The target was a cupredoxin domain-containing protein from a Polyangiaceae bacterium. Its site combined strands and loops, with exposed methionines among charged and polar side chains.

Target sequence: MRSTALGYLLLLAGCSDASTTQPPLPAGAVELKITVDEQGYHPAEARAPAGKPVRLVFTRTTDEGCGQQLVVPNQQIRRDLPLKEPVAVDIAMPSSGKVTFTCGMDMYQGAVVVQ

Starting antibody Fv: VH: QVQLQESGPGLVAPSQSLSITCTVSGFLLRKNVVNWVRQPPGKGLEWLGMILFGGNTNYNSALKSRLSISKDNSKSQVFLKMNSLHTDDTARYYCARRDKNSLDYWGQGTTVTVSS VL: DIVLTQSPASLSASVGETVTITCRASGNLKIYVAWYQQKQGKSPQLLVYYVSDLADGVPSRFSGSGSGTQYSLKINSLQPDDFGSYYCQHVSRYSTFGGGTKLEIK

The two are predicted to dock like this:
Amino acid sequence: MRSTALGYLLLLAGCSDASTTQPPLPAGAVELKITVDEQGYHPAEARAPAGKPVRLVFTRTTDEGCGQQLVVPNQQIRRDLPLKEPVAVDIAMPSSGKVTFTCGMDMYQGAVVVQ
Amino acid sequence: QVQLQESGPGLVAPSQSLSITCTVSGFLLRKNVVNWVRQPPGKGLEWLGMILFGGNTNYNSALKSRLSISKDNSKSQVFLKMNSLHTDDTARYYCARRDKNSLDYWGQGTTVTVSS
Amino acid sequence: DIVLTQSPASLSASVGETVTITCRASGNLKIYVAWYQQKQGKSPQLLVYYVSDLADGVPSRFSGSGSGTQYSLKINSLQPDDFGSYYCQHVSRYSTFGGGTKLEIK
Repeated sequence: MRSTALGYLLLLAGCSDASTTQPPLPAGAVELKITVDEQGYHPAEARAPAGKPVRLVFTRTTDEGCGQQLVVPNQQIRRDLPLKEPVAVDIAMPSSGKVTFTCGMDMYQGAVVVQ
Repeated sequence: QVQLQESGPGLVAPSQSLSITCTVSGFLLRKNVVNWVRQPPGKGLEWLGMILFGGNTNYNSALKSRLSISKDNSKSQVFLKMNSLHTDDTARYYCARRDKNSLDYWGQGTTVTVSS
Repeated sequence: DIVLTQSPASLSASVGETVTITCRASGNLKIYVAWYQQKQGKSPQLLVYYVSDLADGVPSRFSGSGSGTQYSLKINSLQPDDFGSYYCQHVSRYSTFGGGTKLEIK
């Protein structure tokens, strides 16, 4: 059973089971789950349709390496990734090409490629 | 209370090697990245290289053949070695922690003079 | 290799003036830009990271801006403590510094 997040601008950083909510997934959006460890992003490359909103959900599994911060340079996104806590990062897909994401030190790299 | 402190030889002859030790406290080397930077007298900052979490290194391409950076996580020490010294290697040598994509804490630096 | 050209190389100004220091890059730096202040005889100190974010304890009269190949550090209402040297840095998997700008009291 999937919980639906309310459409607030505020992120709720609580210790609550079911009361911590994410914004609702936008209509037509693709959700992609990415794990972060010492070797980087898994998967490092994913695909999504052109022009669709995409929600990337990052889960950092280790306190080692570069994974504590996620950066999408061309969209001016920076997000901290707390250990073992999923973080939703919404990006816009271009008409062609890819969206690159990195860790805060530019050591790990990943991409969402237009399919 | 993040601190870094460099300790080096002071005076070294040309063609010899220099070795500098950076001792750190207030953070774990296993979880952090340390950079080396030098500054010749009256001149600007020059990045030398860095050592990453797992011990991999990236170097200034112009100096790569003469540089070696290593560390001992258990002793909280980072080591810089530079071979085949020239008088142009005279500089103040710094170690610095890299965080938030910047060098947020610097040691006080140690001066190395390369002279006959 | 990225090359950073900092201008001016030196600058004289009075307390209370506003100054701007520029850093021009040979390639797109994206967000991987930092600025440092170095007072004579001291180690550099971080002022700005990620182009425009102020480091902890840095007064709001400092501001960073820019994109692509051109970046700037602006200092509003100069204080006596602001005189010294300033450096931009490209901070990625490899790194390089600008040549520096010496800011002197007029």

Binder residues are marked heavy or light and numbered sequentially along each chain; unmarked residues belong to the target. All structures, and all verdicts on whether binding rose, fell or held steady, came from computation rather than measurement.

At the outset, the heavy chain covered M105 and M107 and formed salt bridges with D63 and E64. The light chain lay across Q69, V71, P73 and R78 and reached D106.

The first design, light S92Q, scored far below the starting Fv. The serine in CDR-L3 had hydrogen-bonded to D106. The mutant could not be placed reliably on the target, so there were no new contacts to explain the drop.

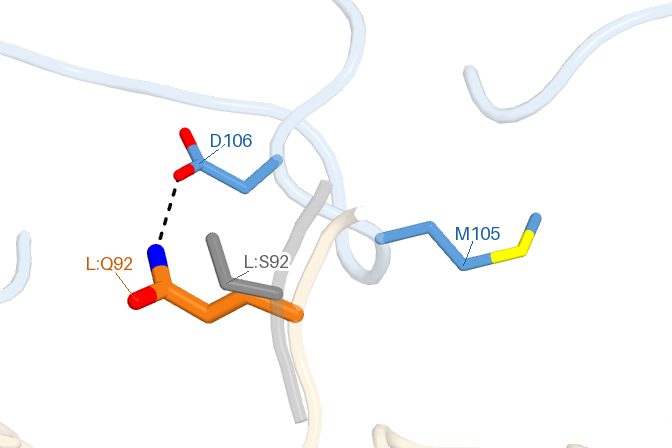
Light S92Q near M105 and D106, with the old side chain in gray, the new one in orange and target residues in blue. These views use one predicted model apiece and draw its polar contacts as dashes; a bond that most other predictions lack is treated as absent in the text.

Heavy R98M left predicted affinity about the same and was not kept. In CDR-H3, the arginine had rested against M105 and hydrogen-bonded to its backbone, whereas the methionine met M107 in a shifted pose. Heavy K31 lost its salt bridge to D63, but heavy N101 took over the bond to the M105 backbone and the backbone of heavy G54 bonded to Q39. Gains and losses may have cancelled.

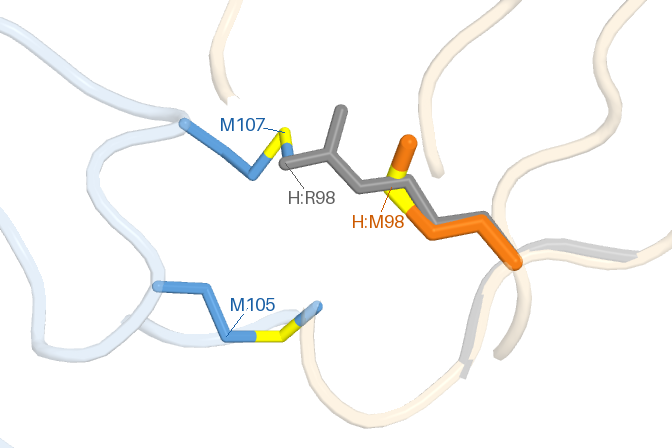
Heavy R98M beside M105 and M107, with the old binder superimposed on the new pose.

Light Y32F was predicted to boost binding and became the parent. Removing the hydroxyl from this CDR-L1 residue cost a hydrogen bond to T102, but the ring stayed against D106, and light S92 now packed there too. Perhaps the hydroxyl's bond had not repaid the cost of taking it out of water.

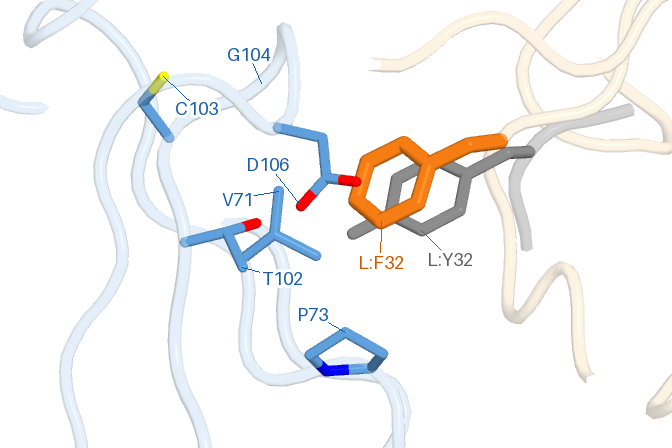
Light Y32F among V71, P73, T102 and D106.

With light Y50T, predicted affinity was far lower than the parent's. The CDR-L2 tyrosine had lain against R78 and G104 while hydrogen-bonding to Q69 and the G104 backbone. Threonine touched and hydrogen-bonded to R78 alone, and heavy R30 lost its salt bridge to E64. The smaller side chain was probably too short to span strand and loop.

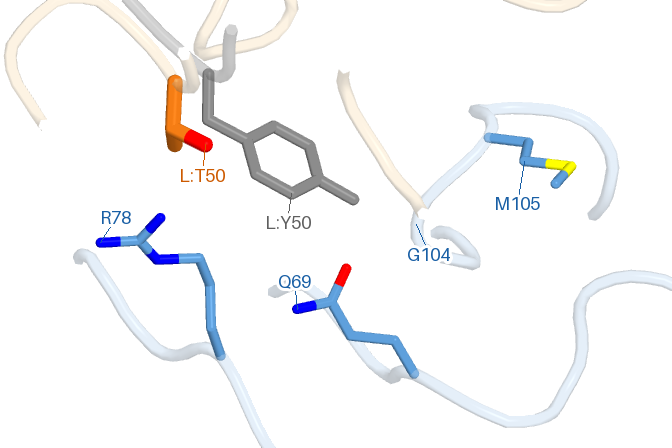
Light Y50T with Q69, R78, G104 and M105.

Light Y50H also scored far below the parent. Histidine held none of the tyrosine's contacts, and the pose moved, with heavy F53 trading M105 for M107 and heavy K31 parting from D63. An aromatic ring alone seemed insufficient without tyrosine's reach and hydroxyl, and tyrosine stayed.

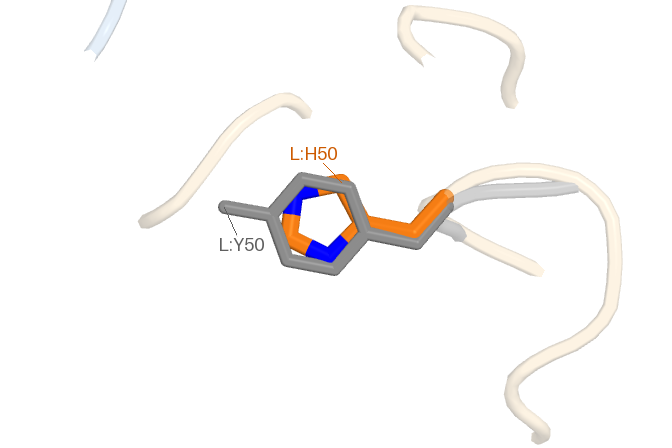
Light Y50H, with the old binder overlaid on the new pose and no target residue near enough to draw.

Light K30H made no appreciable difference to predicted binding, leaving the parent unchanged. Both side chains at this CDR-L1 position leaned on P73, a contact that apparently did not require lysine.

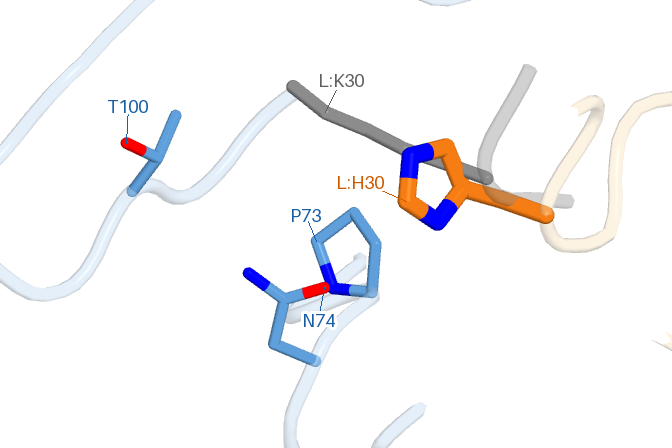
Light K30H near P73, N74 and T100.

The combination heavy N56S + heavy K100M + light I31L was predicted to bind more tightly, and all three mutations were carried forward. Heavy position 56, in CDR-H2, made no stable contact before or after. In CDR-H3, heavy K100 had only grazed G104 and M105, whereas methionine settled against both and against C66, Q68 and Q69. Light L31 met P73 and Q76 where the isoleucine had met V71.

The pose shifted as well: heavy N101 replaced light Y50 in hydrogen-bonding to Q69 and the G104 backbone, and light K30 gained a salt bridge to D106. The methionine's broader packing was a plausible contributor, but this design could not separate the mutations' effects.

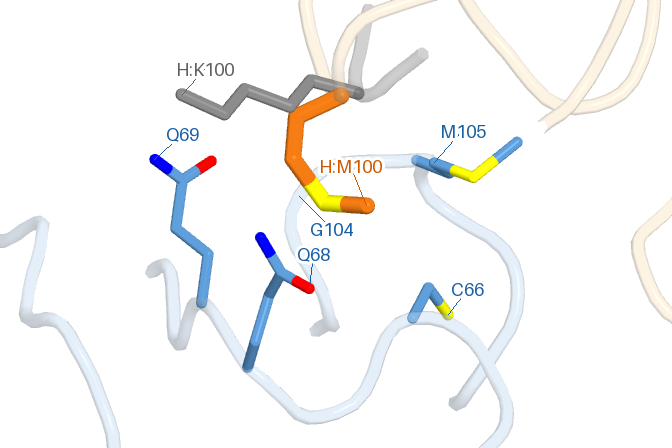
Heavy K100M among C66, Q68, Q69, G104 and M105.

On this new parent, light K30V was predicted to diminish binding and was dropped. Valine kept neither the lysine's contact with P73 nor its bridge to D106, and heavy N101 lost its bonds to Q69 and G104. A short, branched side chain probably could not reach as lysine and histidine had.

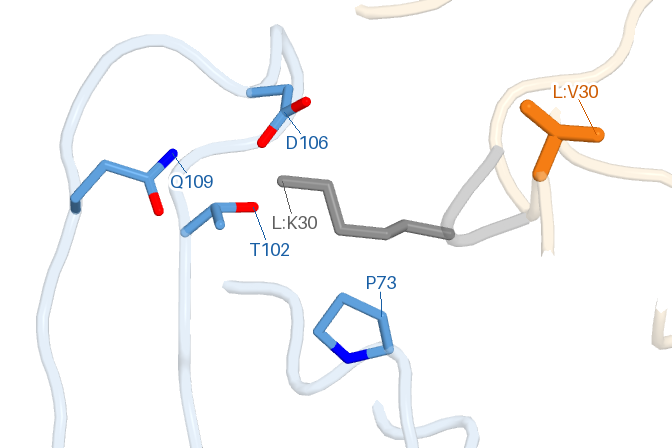
Light K30V with P73, T102, D106 and Q109.

The modelled interface deteriorated with heavy V33L, so valine remained in CDR-H1. Both residues sat against M105, and the contacts did not explain the difference.

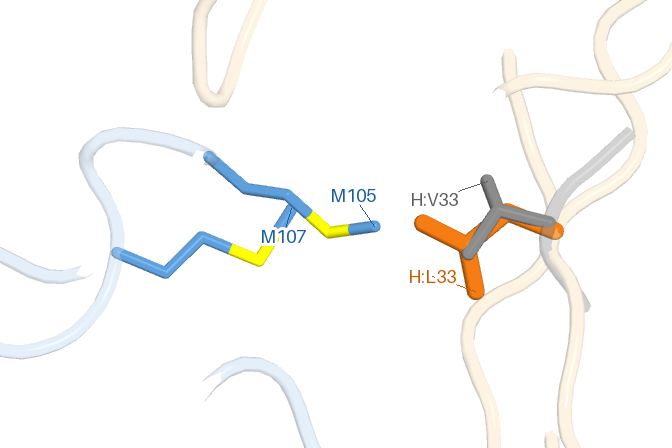
Heavy V33L beside M105 and M107.

Light S92R scored above the parent and replaced it. Where serine had only hydrogen-bonded to D106, arginine lay along that aspartate, formed a salt bridge with it, and hydrogen-bonded to T102 and the backbones of C103 and G104. As the pose adjusted, light K30 left D106 for N74, heavy F53 reached M107, and heavy R98 and heavy N101 lost their bonds to the target backbone. The guanidinium group, which combines positive charge with hydrogen-bond donors, probably more than repaid those losses.

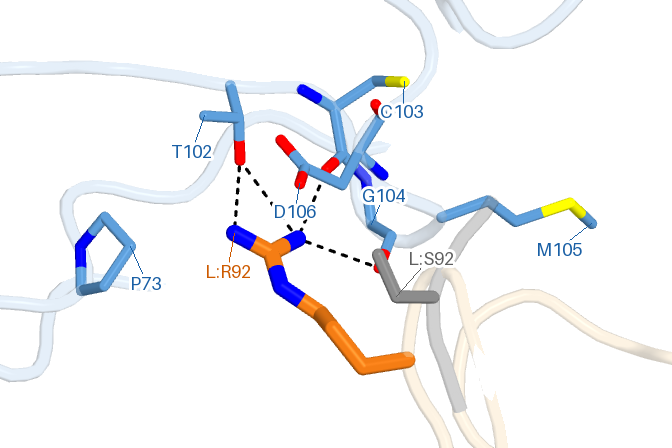
Light S92R with T102, C103, G104 and D106.

Predicted affinity held about level with light L31K, which was not adopted. Lysine rested on Q76 as leucine had, presumably using the aliphatic part of its side chain.

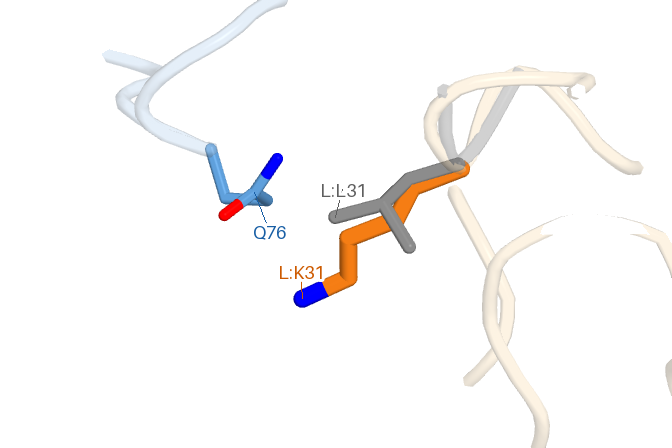
Light L31K next to Q76.

Heavy R98M, now made in the current parent, was predicted to bind far more weakly. Both side chains contacted M105, and the only visible loss was the packing of heavy M100 against G104, which seemed too little to explain so large a fall. The same mutation had been neutral in the starting Fv, possibly because a compensating shift occurred there.

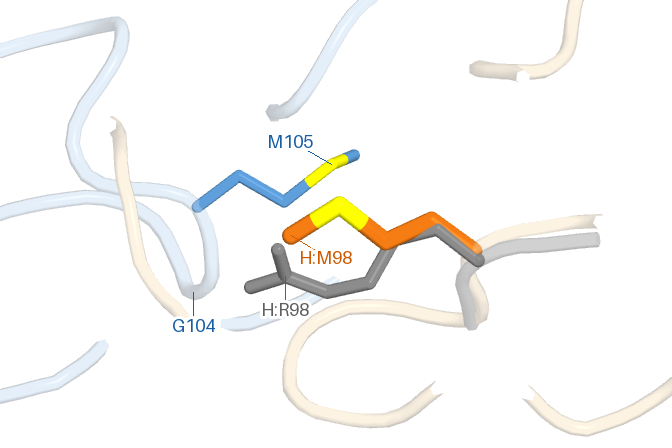
Heavy R98M near G104 and M105.

Heavy N101S likewise scored far below the parent. The CDR-H3 asparagine had hydrogen-bonded to Q69, while serine merely brushed G104. Light Y50 regained Q69, but heavy M100 lost C66, light F32 lost V71 and light R92 lost its bond to T102. The asparagine may therefore have helped seat both chains.

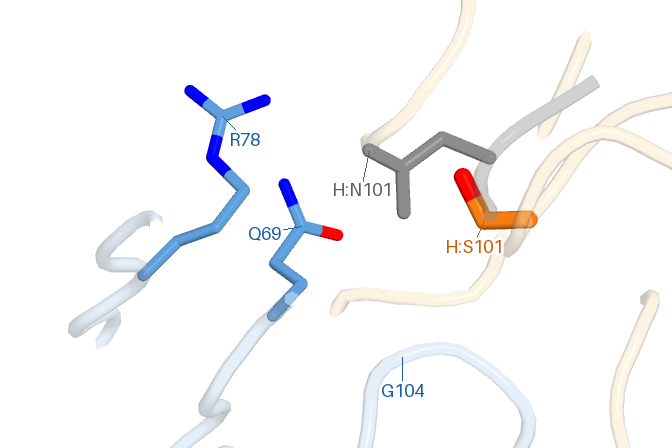
Heavy N101S with Q69, R78 and G104.

Light R92F gave lower predicted affinity, and arginine was retained. The phenyl ring still lay against D106 but could form neither the salt bridge nor the hydrogen bonds to T102, C103 and G104. This suggested that arginine's advantage came from its polar tip more than its bulk.

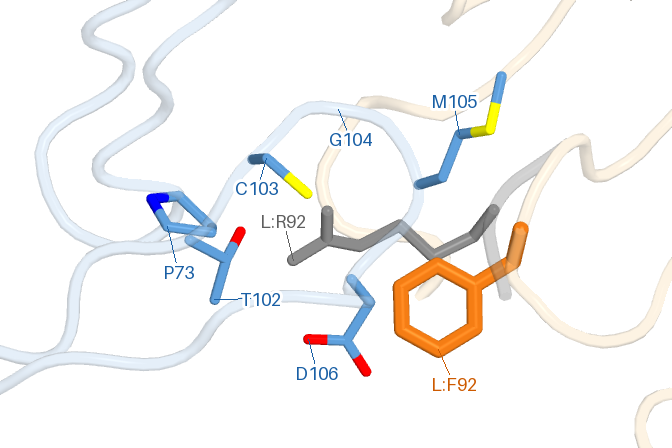
Light R92F among P73, T102, C103, G104 and D106.

The reversion heavy M100K was predicted to weaken binding. Lysine kept Q68 and Q69 and even gained a salt bridge to D80, but gave up C66, G104 and M105. This isolated a benefit of methionine, at least in this parent, and implied that snug nonpolar packing was worth more here than the charge pair.

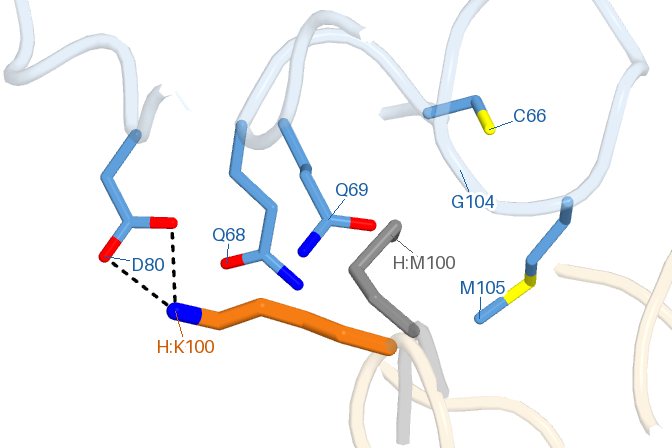
Heavy M100K with C66, Q68, Q69, D80, G104 and M105.

The best design overall was thus heavy N56S + heavy K100M + light I31L + light Y32F + light S92R. It scored far above the starting Fv, and its interface was modelled with confidence.

Final sequences: VH: QVQLQESGPGLVAPSQSLSITCTVSGFLLRKNVVNWVRQPPGKGLEWLGMILFGGSTNYNSALKSRLSISKDNSKSQVFLKMNSLHTDDTARYYCARRDMNSLDYWGQGTTVTVSS VL: DIVLTQSPASLSASVGETVTITCRASGNLKLFVAWYQQKQGKSPQLLVYYVSDLADGVPSRFSGSGSGTQYSLKINSLQPDDFGSYYCQHVRRYSTFGGGTKLEIK

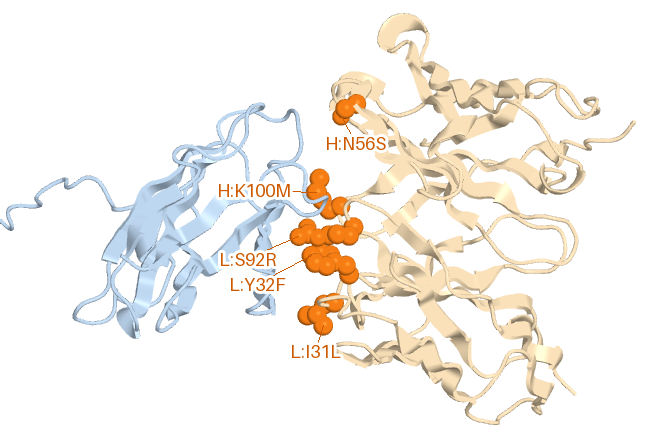
The final complex, with the target in pale blue, the binder in pale orange and side chains that differ from the start as orange spheres.

Taken together, the predictions favored a binder that gripped the stretch from T102 to M107 with both chains. Around M105 they preferred methionine at heavy 100, valine at heavy 33 and arginine at heavy 98, with asparagine at heavy 101 bonding to Q69. Around D106 and the adjoining backbone they preferred arginine at light 92. Phenylalanine at light 32 covered V71 and P73, and tyrosine at light 50 lay against R78. Light 31 accepted leucine or lysine, and light 30 accepted lysine or, in an earlier parent, histidine. The salt bridges from heavy R30, heavy K31 and light D53 and the packing of heavy L52 and heavy F53 completed the interface, though these positions were never varied.

The changes to avoid, by these predictions, were shorter side chains at light 50 or heavy 101, valine at light 30, leucine at heavy 33, lysine at heavy 100, glutamine or phenylalanine at light 92, and methionine at heavy 98 once the surrounding interface had changed.